The starting design is a 69-residue minibinder with three helices and a short tail. It lays its third helix against a GNAT family acetyltransferase from Brevibacillus, with the first two helices adding contacts alongside. All structures and outcomes here are computed, so every statement about binding is a prediction and none is a measurement.

Target sequence: MDVITTDHWDEVLWREAEPIYYAAFPEHGRKSKAIIRNMFQKQLCQLHLAKSEGEFVAMAITGTVEASRAIIIDYFAVRADLRSKGIGSVFLERLKEWAKADGDYTILLIEVEAEDTRTNAERAKFWEKAGFHSTEYVHKYIWVPEPYRAMYYQLDPKPISTKGEHLFSFITRFHRESFSKREQ

Starting design: MKEVYEALAKLMKYIIKNNFTNDEIVKMLDNALDEILAQLSSEADKEEAEEIVWQLKYYLTPAHFKRRL

The predicted pose of the binder on its target:
């Protein structure tokens, strides 16, 4: 599996990611192309494409927040016809390697729905099997009705705060910056 | 600030009843924020208004499906 990563807007790579992104995330559950392009212009994110046997099989969008030393996994998807074949686990291990490479980052973060349902537990199990840990803080957005919690994977062995509210603040700052009006 | 929240909740209900694109929704909410900020003098109130609006963009253009396996 080869992983291609870009931290600048690349229309060619975006066109390869787009079918996987649109198939995985319903229109009402994803950031628009225009928002994502603006996130690149603000230097907030990276696009990762997994290629296997000449085909793109998975995509991810990661985000960063100034001074946090955290990487947020905003979107992570395997091509729909290739799911349940271990591609997601291999791709996530490659993302961990990428995140460690510079030594600049200390932690990988995701948010998951905190409501105690079978579906939410199954989604969290993938991340837990990959070495992510749940946190105790349950975040409530102003408008979004679902409660969320952070899950994390520590990149740096040095002790850092893993308090759920602290970690979730990086996630909300990332979203705030992603949706902020573009300024010159 | 309760008044700001209530005004934005009315705008939200209008948006939900119609078939706007995500880009149209973001533009409508950015315009509403500009009008609200022009009427506020406190930096704390301006920051709160920004918090209310970005979270409304997040809700109306949902981004919380994080992975598909």
């Amino acid at each position: 599996m080869d992983v291609i990563t870009t931290d600048h807007w690349d229309e060619v790579l975006w066109r390869e990611a787009e079918p996987i992104y649109y198939a995985a995330f319903p229109e009402h559950g994803r950031k628009s192309k225009a928002i994502i392009r603006n996130m690149f212009q603000k230097q907030l994110c990276q696009l990762h494409l997994a290629k296997s046997e000449g085909e793109f099989v998975a995509m991810a969008i990661t985000g960063t927040v100034e001074a946090s030393r955290a990487i947020i996994i905003d979107y992570f998807a395997v091509r729909a016809d290739l799911r349940s074949k271990g591609i997601g686990s291999v791709f996530l291990e490659r993302l961990k390697e990428w995140a460690k490479a510079d030594g600049d980052y200390t932690i990988l973060l995701i948010e998951v729905e905190a409501e105690d349902t079978r579906t939410n537990a199954e989604r969290a199990k993938f991340w837990e099997k990959a070495g992510f840990h749940s946190t105790e803080y349950v975040h409530k957005y102003i408008w979004v009705p679902e409660p969320y919690r952070a899950m994390y994977y520590q990149l740096d062995p040095k002790p850092i705060s893993t308090k759920g509210e602290h970690l979730f603040s990086f996630i909300t700052r990332f979203h705030r910056e992603s949706f902020s009006k573009r300024e010159q | 600030m309760k008044e700001v929240y209530e005004a934005l909740a009315k705008l939200m209900k209008y948006i939900i009843k119609n078939n706007f694109t995500n880009d149209e929704i973001v533009k409508m909410l950015d315009n509403a924020l500009d009008e609200i900020l022009a009427q506020l003098s406190s930096e704390a109130d301006k920051e709160e208004a920004e918090e209310i609006v970005w979270q409304l963009k997040y809700y109306l253009t949902p981004a919380h499906f994080k992975r598909r396996l």

The target's Trp143 projects from a loop and is surrounded by the binder's Tyr5, Leu8, Ala9, Met12, Ile52, Leu56 and Tyr59. Nearby, the binder's Trp54 and Tyr58 lie between that loop and the target helix carrying His175 and Phe179. Salt bridges join the binder's Glu50 and Glu51 to the target's Arg176, and its Asp34 to the target's Lys181. The end of the third helix meets the target loop around Gly29, and the tail continues toward the target's Phe76. This design is the current lead until a variant improves on it.

The first variant combines Y5F and L69V. The binder's Tyr5 rests on the target's Ile142 and Trp143, and Leu69, at the tip of the tail, on the target's Phe76 and Phe126. Predicted affinity is essentially unchanged, and the edits are not kept. Phe5 and Val69 retain the same partners, which suggests that neither the tyrosine hydroxyl nor the extra length of leucine contributes much.

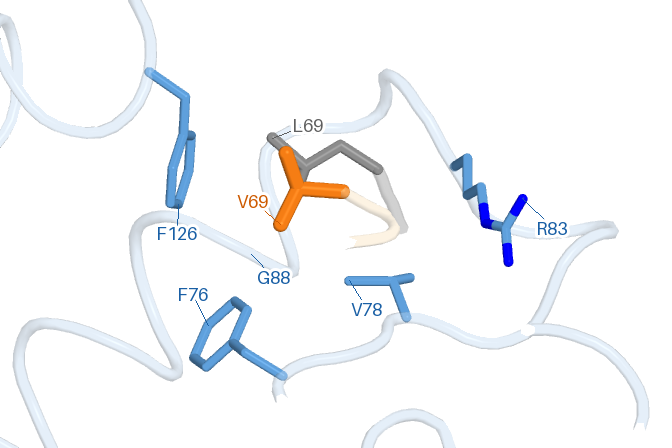
L69V near the target's Phe76, Val78 and Phe126, with the old side chain gray, the new one orange and target residues blue. Here and below, any dashes link polar atoms that lie close in one sampled model; the text follows the consensus of the predictions, so the two can differ.

Y58K and F65E come next. The binder's Tyr58 contacts the target's Tyr141, Val144, His175 and Phe179, while Phe65 lies against the target's Gly29. This variant is a much poorer predicted binder, and it cannot be placed on the target with any confidence. Trading aromatic rings for charged groups probably removes nonpolar packing and adds a cost for shedding water, though the two edits cannot be judged separately.

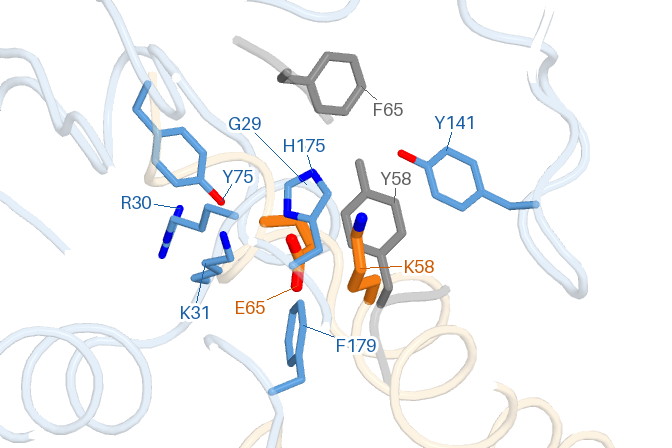
Y58K and F65E laid onto the earlier design's pose, with the target's Gly29, Tyr141, His175 and Phe179.

Another variant pairs N22S with W54M. The binder's Asn22 only brushes the target's Glu27, Arg30 and Ser32, whereas Trp54 spreads across the target's Tyr141, Thr172, His175, Arg176 and Phe179. The pair is predicted to weaken binding sharply, leaving no reliable pose. Trp54 is the likelier cause, since a thin, flexible methionine cannot cover the area of an indole ring, but Ser22 may share the blame.

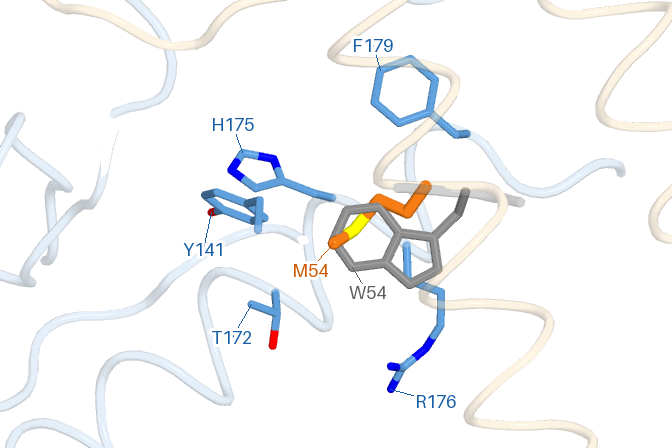
W54M among the target's Tyr141, Thr172, His175, Arg176 and Phe179.

Q55V and A63Y both alter the binder's third helix. Gln55 sits against the target's Tyr141 and Ile142 and hydrogen bonds to the Ile142 backbone; Ala63 grazes the target's Gly29, Arg30, Lys31 and Tyr75. The edits are predicted to destabilize the complex severely, and no dependable binding mode emerges. Valine has no side-chain group to make that hydrogen bond, and tyrosine may be too large for the space alanine occupied. Either could account for the result.

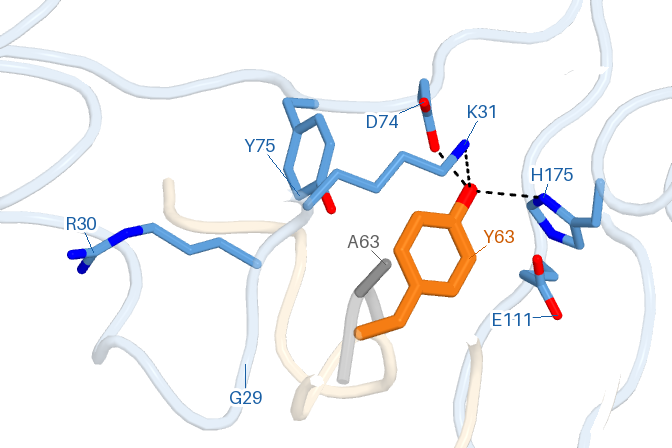
A63Y beside the target's Gly29, Arg30, Lys31 and Tyr75.

In the variant with D23Q and P62K, the binder gives up Asp23, which hydrogen bonds to the target's Ser32, and Pro62, which lies on the target's His28 and Gly29 with backbone hydrogen bonds to Gly29 and Arg30. Predicted affinity holds about level, so the current lead stands. Gln23 finds no lasting partner, Lys62 only skims the target, and the binder's Arg68 leaves the target's Ala24 and Phe25. These contacts appear to be worth little in this pose.

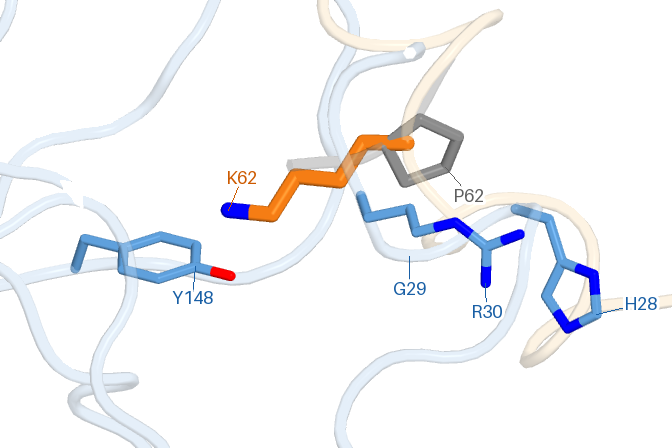
P62K with the target's His28, Gly29, Arg30 and Tyr148.

D45E lengthens an acidic side chain in the binder's third helix that has no consistent contact with the target. The variant is neither a better nor a poorer predicted binder and is set aside. Glu45 stays clear of the target too. The binder's distant Arg68 loses its contacts with the target's Ala24 and Arg83, a sign that the tail may be only loosely seated.

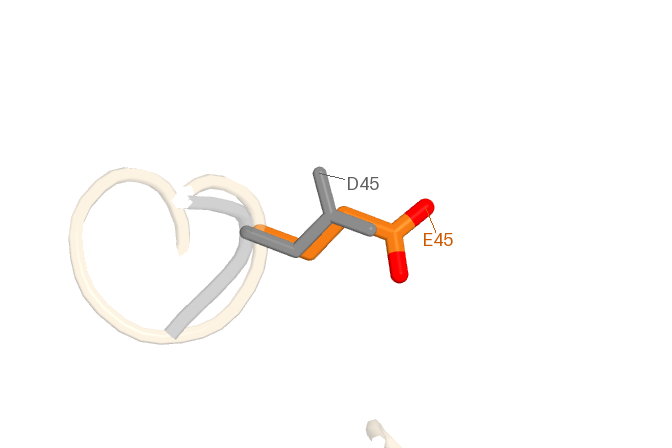
D45E, with no target residue close enough to be drawn.

M28I is tried together with Y59F. The binder's Met28 makes no regular target contact, while Tyr59 covers the target's Trp143, Val144 and Pro145. Predicted binding hardly moves, and the current lead remains. Ile28 is likewise out of contact, and Phe59 covers the same stretch of loop, so the ring seems to do the work without the hydroxyl. Binder Arg68 again slips off the target's Ala24 and Phe25.

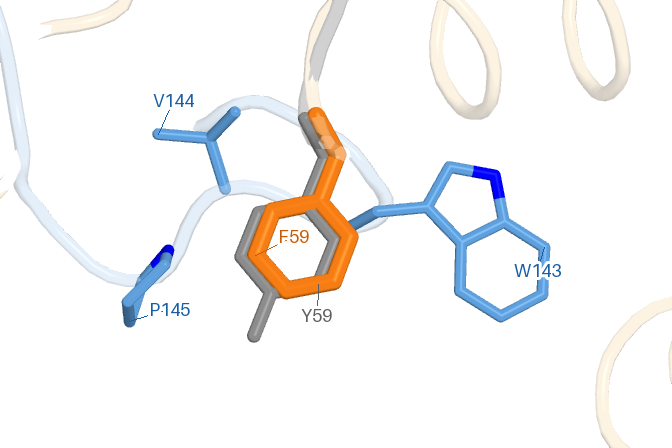
Y59F against the target's Trp143, Val144 and Pro145.

P62H and K66L replace the binder's proline at the target's Gly29 loop and a tail lysine that forms a salt bridge with the target's Glu111 and a backbone hydrogen bond with its Phe76. Predicted affinity stays about where it was, and neither edit is adopted. The pose does shift: His62 meets the target's Lys31 and Tyr75, hydrogen bonding to the latter, while Leu66 and Arg68 lose contacts. The gains may offset the losses, or the tail may have contributed little to begin with.

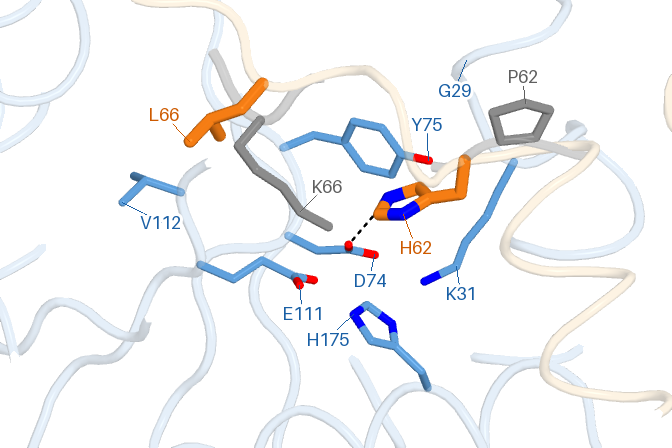
P62H and K66L with the target's Lys31, Tyr75 and Glu111.

S41P falls in the loop between the binder's second and third helices, where serine has no persistent target contact. The edit makes no appreciable difference to predicted binding and is dropped. Pro41 also stays off the target, and the loop apparently accepts the stiffer backbone.

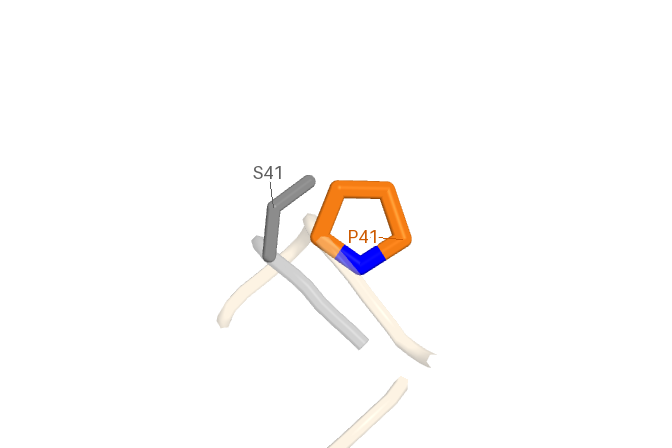
S41P, with no target residue near enough to be shown.

I52M is combined with P62V. The binder's Ile52 touches the target's Trp143 and accepts a hydrogen bond from it through the backbone, while Pro62 still lies against the target's His28 and Gly29. This variant is a far better predicted binder and becomes the current lead, carrying both edits forward.

Met52 keeps the hydrogen bond but not the packing, and the pose shifts so that Val62 rests on the target's Arg30, Lys31 and Phe179. The binder's Phe20 and Asn22 gain backbone hydrogen bonds to the target's His28 and Glu27, respectively, as Arg68 leaves the target's Ala24 and Phe25. A compact nonpolar residue at 62 may seat the helix in a way lysine and histidine did not. Merely removing proline seems insufficient, although the gain cannot be divided between Val62 and Met52.

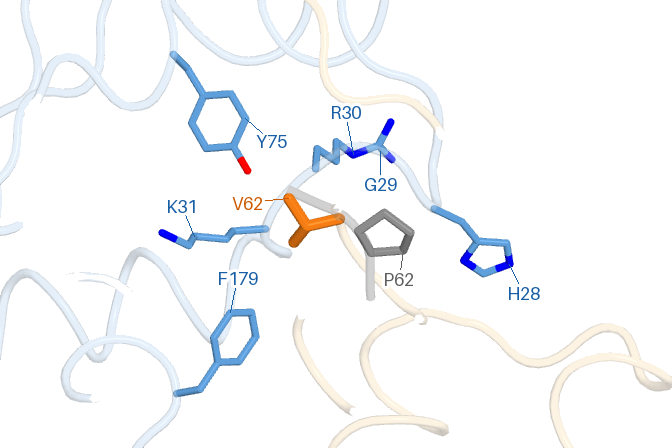
P62V among the target's His28, Gly29, Arg30, Lys31 and Phe179.

L8F and L60Y put aromatic rings in place of two binder leucines. Leu8 is part of the pocket for the target's Trp143, and Leu60 makes only glancing contact with the target's His28. Predicted affinity is lower, so the current lead is retained. The new residues have the same partners as the old, but the binder's Val26 comes away from the target's Ile35, and Val62 from its Phe179. The added bulk may nudge the helices out of position.

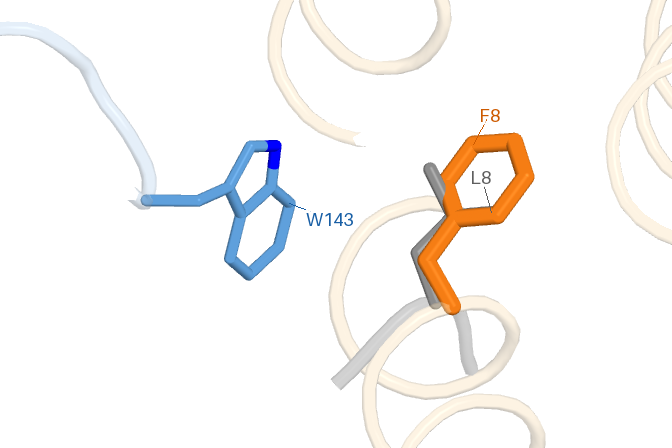
L8F next to the target's Trp143.

L56Y and V62T change the binder's Leu56, which presses on the target's Trp143, and Val62, which contacts the target's Arg30, Lys31 and Phe179. Together they are predicted to weaken binding greatly. Tyr56 still reaches Trp143, but the binder's Tyr5 and Leu8 no longer do, and its Phe20 loses the bond to the target's His28. Thr62 keeps only Arg30. A crowded pocket and a hydroxyl in a nonpolar contact are both plausible causes.

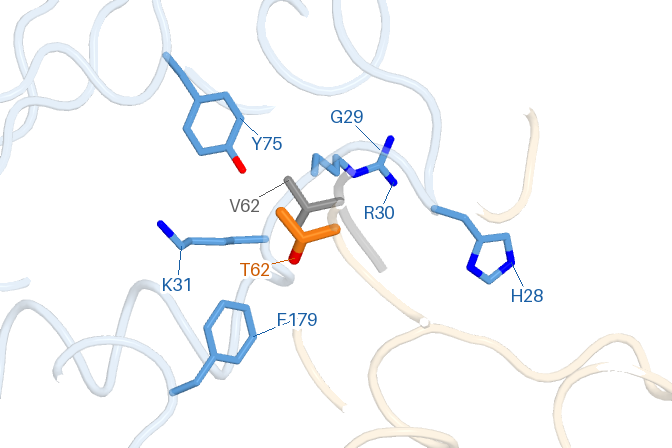
V62T with the target's Arg30, Lys31 and Phe179.

L56F, on its own, replaces the same binder leucine beside the target's Trp143. It is predicted to destabilize the complex substantially and is discarded. Phe56 touches Trp143, yet the binder's Phe20 and Asn22 lose their hydrogen bonds to the target's His28 and Glu27. A rigid ring here probably displaces the neighboring structure. Tyr56 could therefore have caused the previous loss alone, leaving the effect of Thr62 unsettled.

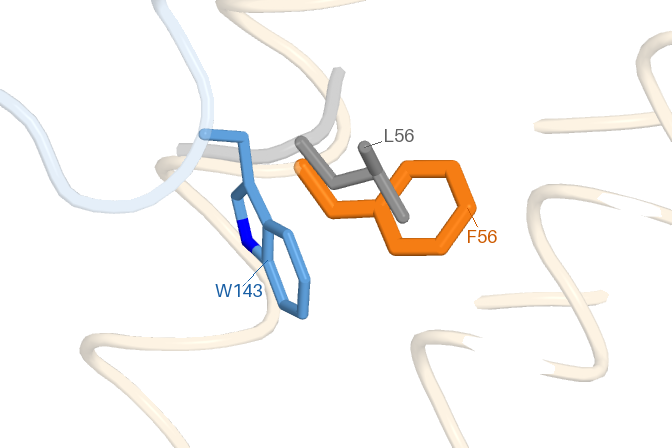
L56F against the target's Trp143.

H64L sits just beyond the binder's third helix, where histidine makes only light contact with the target's His28. The edit is predicted to strengthen binding, and the variant takes over as the current lead, with Leu64 joining Met52 and Val62. Leu64 packs against His28 and forms a backbone-to-backbone hydrogen bond with it. The gain belongs to this edit alone, and the likely reason is that a nonpolar side chain settles against the ring and brings the two main chains into register.

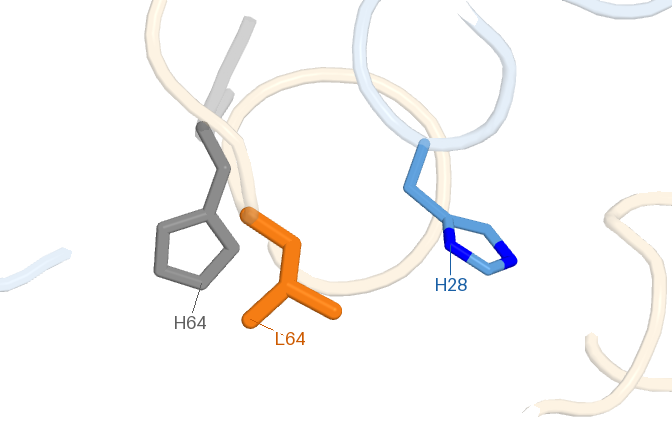
H64L beside the target's His28.

D30N and L60A follow. The binder's Asp30 lies against the target's Lys181, and Leu60 remains on the fringe of the target's His28. Predicted affinity is much lower, and the edits are rejected. Asn30 and Ala60 keep those neighbors, while the binder's Trp54 loses the target's Tyr141. Removing a negative charge near the lysine could matter, as could losing leucine's packing within the binder.

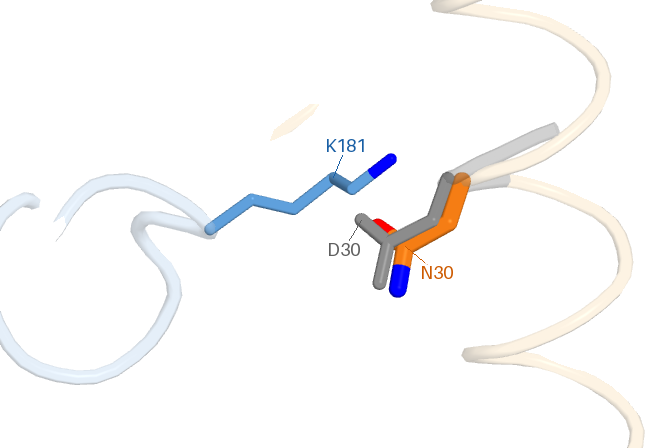
D30N alongside the target's Lys181.

L60H changes only that binder leucine, with its marginal contact to the target's His28. The variant is a far poorer predicted binder than the current lead. His60 is just as marginal, so its own contacts do not explain the drop. Elsewhere, the binder's Phe20 and Asn22 lose hydrogen bonds to the target's His28 and Val26 leaves the target's Ile35, despite new contacts with the target's Glu27 and Phe179. Tyrosine, alanine and histidine at 60 all appear in variants that lose ground, suggesting that leucine supports the binder's shape.

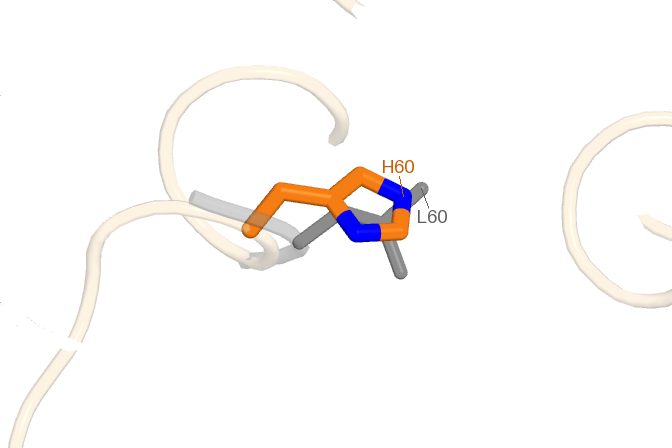
L60H, with no target residue close enough to appear.

Y58W is paired with R67V. In the current lead, the binder's Tyr58 hydrogen bonds to the target's Glu111 as well as contacting its Tyr141, Val144, His175 and Phe179, and Arg67 lies near the like-charged target residue Arg123. The pair is predicted to weaken binding and is not carried forward. Trp58 adds the target's Tyr148 and hydrogen bonds to His175 instead of Glu111, while Val67 removes the charge repulsion but scarcely meets the target. The binder's Ala9 and Ala63 lose the target's Trp143 and Val144, respectively, so the larger ring may be propping the interface open, though Val67 cannot be excluded.

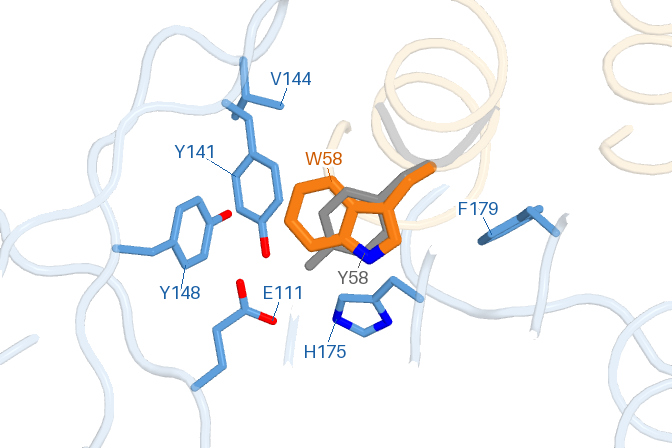
Y58W among the target's Glu111, Tyr141, Val144, Tyr148, His175 and Phe179.

K57D and Y58T alter adjacent binder residues. Lys57 lies along the target's Phe179 and hydrogen bonds to its backbone, and Tyr58 occupies the aromatic site next to the target's Glu111. The edits are predicted to destabilize the complex drastically, and no credible pose remains. Aspartate is short and cannot donate lysine's hydrogen bond, while threonine presumably leaves much of the tyrosine site empty. Their separate contributions are unknown.

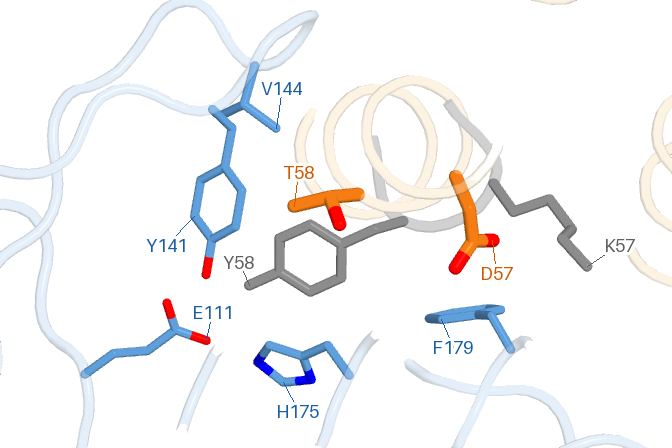
K57D and Y58T laid onto the earlier design's pose, with the target's Glu111, Tyr141, Val144, His175 and Phe179.

The best design overall carries I52M, P62V and H64L, and it is a far better predicted binder than the start, with a confidently modelled interface.

Final design: MKEVYEALAKLMKYIIKNNFTNDEIVKMLDNALDEILAQLSSEADKEEAEEMVWQLKYYLTVALFKRRL

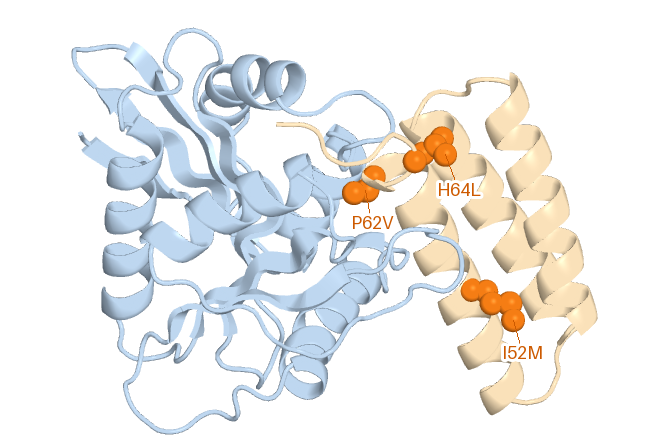
The whole final complex, with the target pale blue, the binder pale orange and the side chains that differ from the start as orange spheres.

The predictions favor a binder that encloses the target's Trp143 in a snug nonpolar pocket, built from binder positions 5, 8, 9, 12, 56 and 59. Phenylalanine can stand in for tyrosine at 5 or 59, but 56 does better with leucine than with an aromatic ring. Against the target's Tyr141 and its His175 helix, they favor Trp54 and Tyr58, with Gln55 and Lys57 hydrogen bonding to target backbone, although these were only changed in pairs. The best design also keeps acidic residues facing the target's Arg176 and Lys181.

Along the target's Glu27 to Lys31 loop, the predictions favor backbone hydrogen bonds supported by aliphatic side chains: Leu64 on its own evidence, and Val62 in company with Met52. The far end of the tail and positions 41 and 45 appear to offer little. The changes to avoid are shrinking or charging the central aromatics, crowding the Trp143 pocket, and replacing Leu60, which seems to matter even though it makes almost no contact with the target.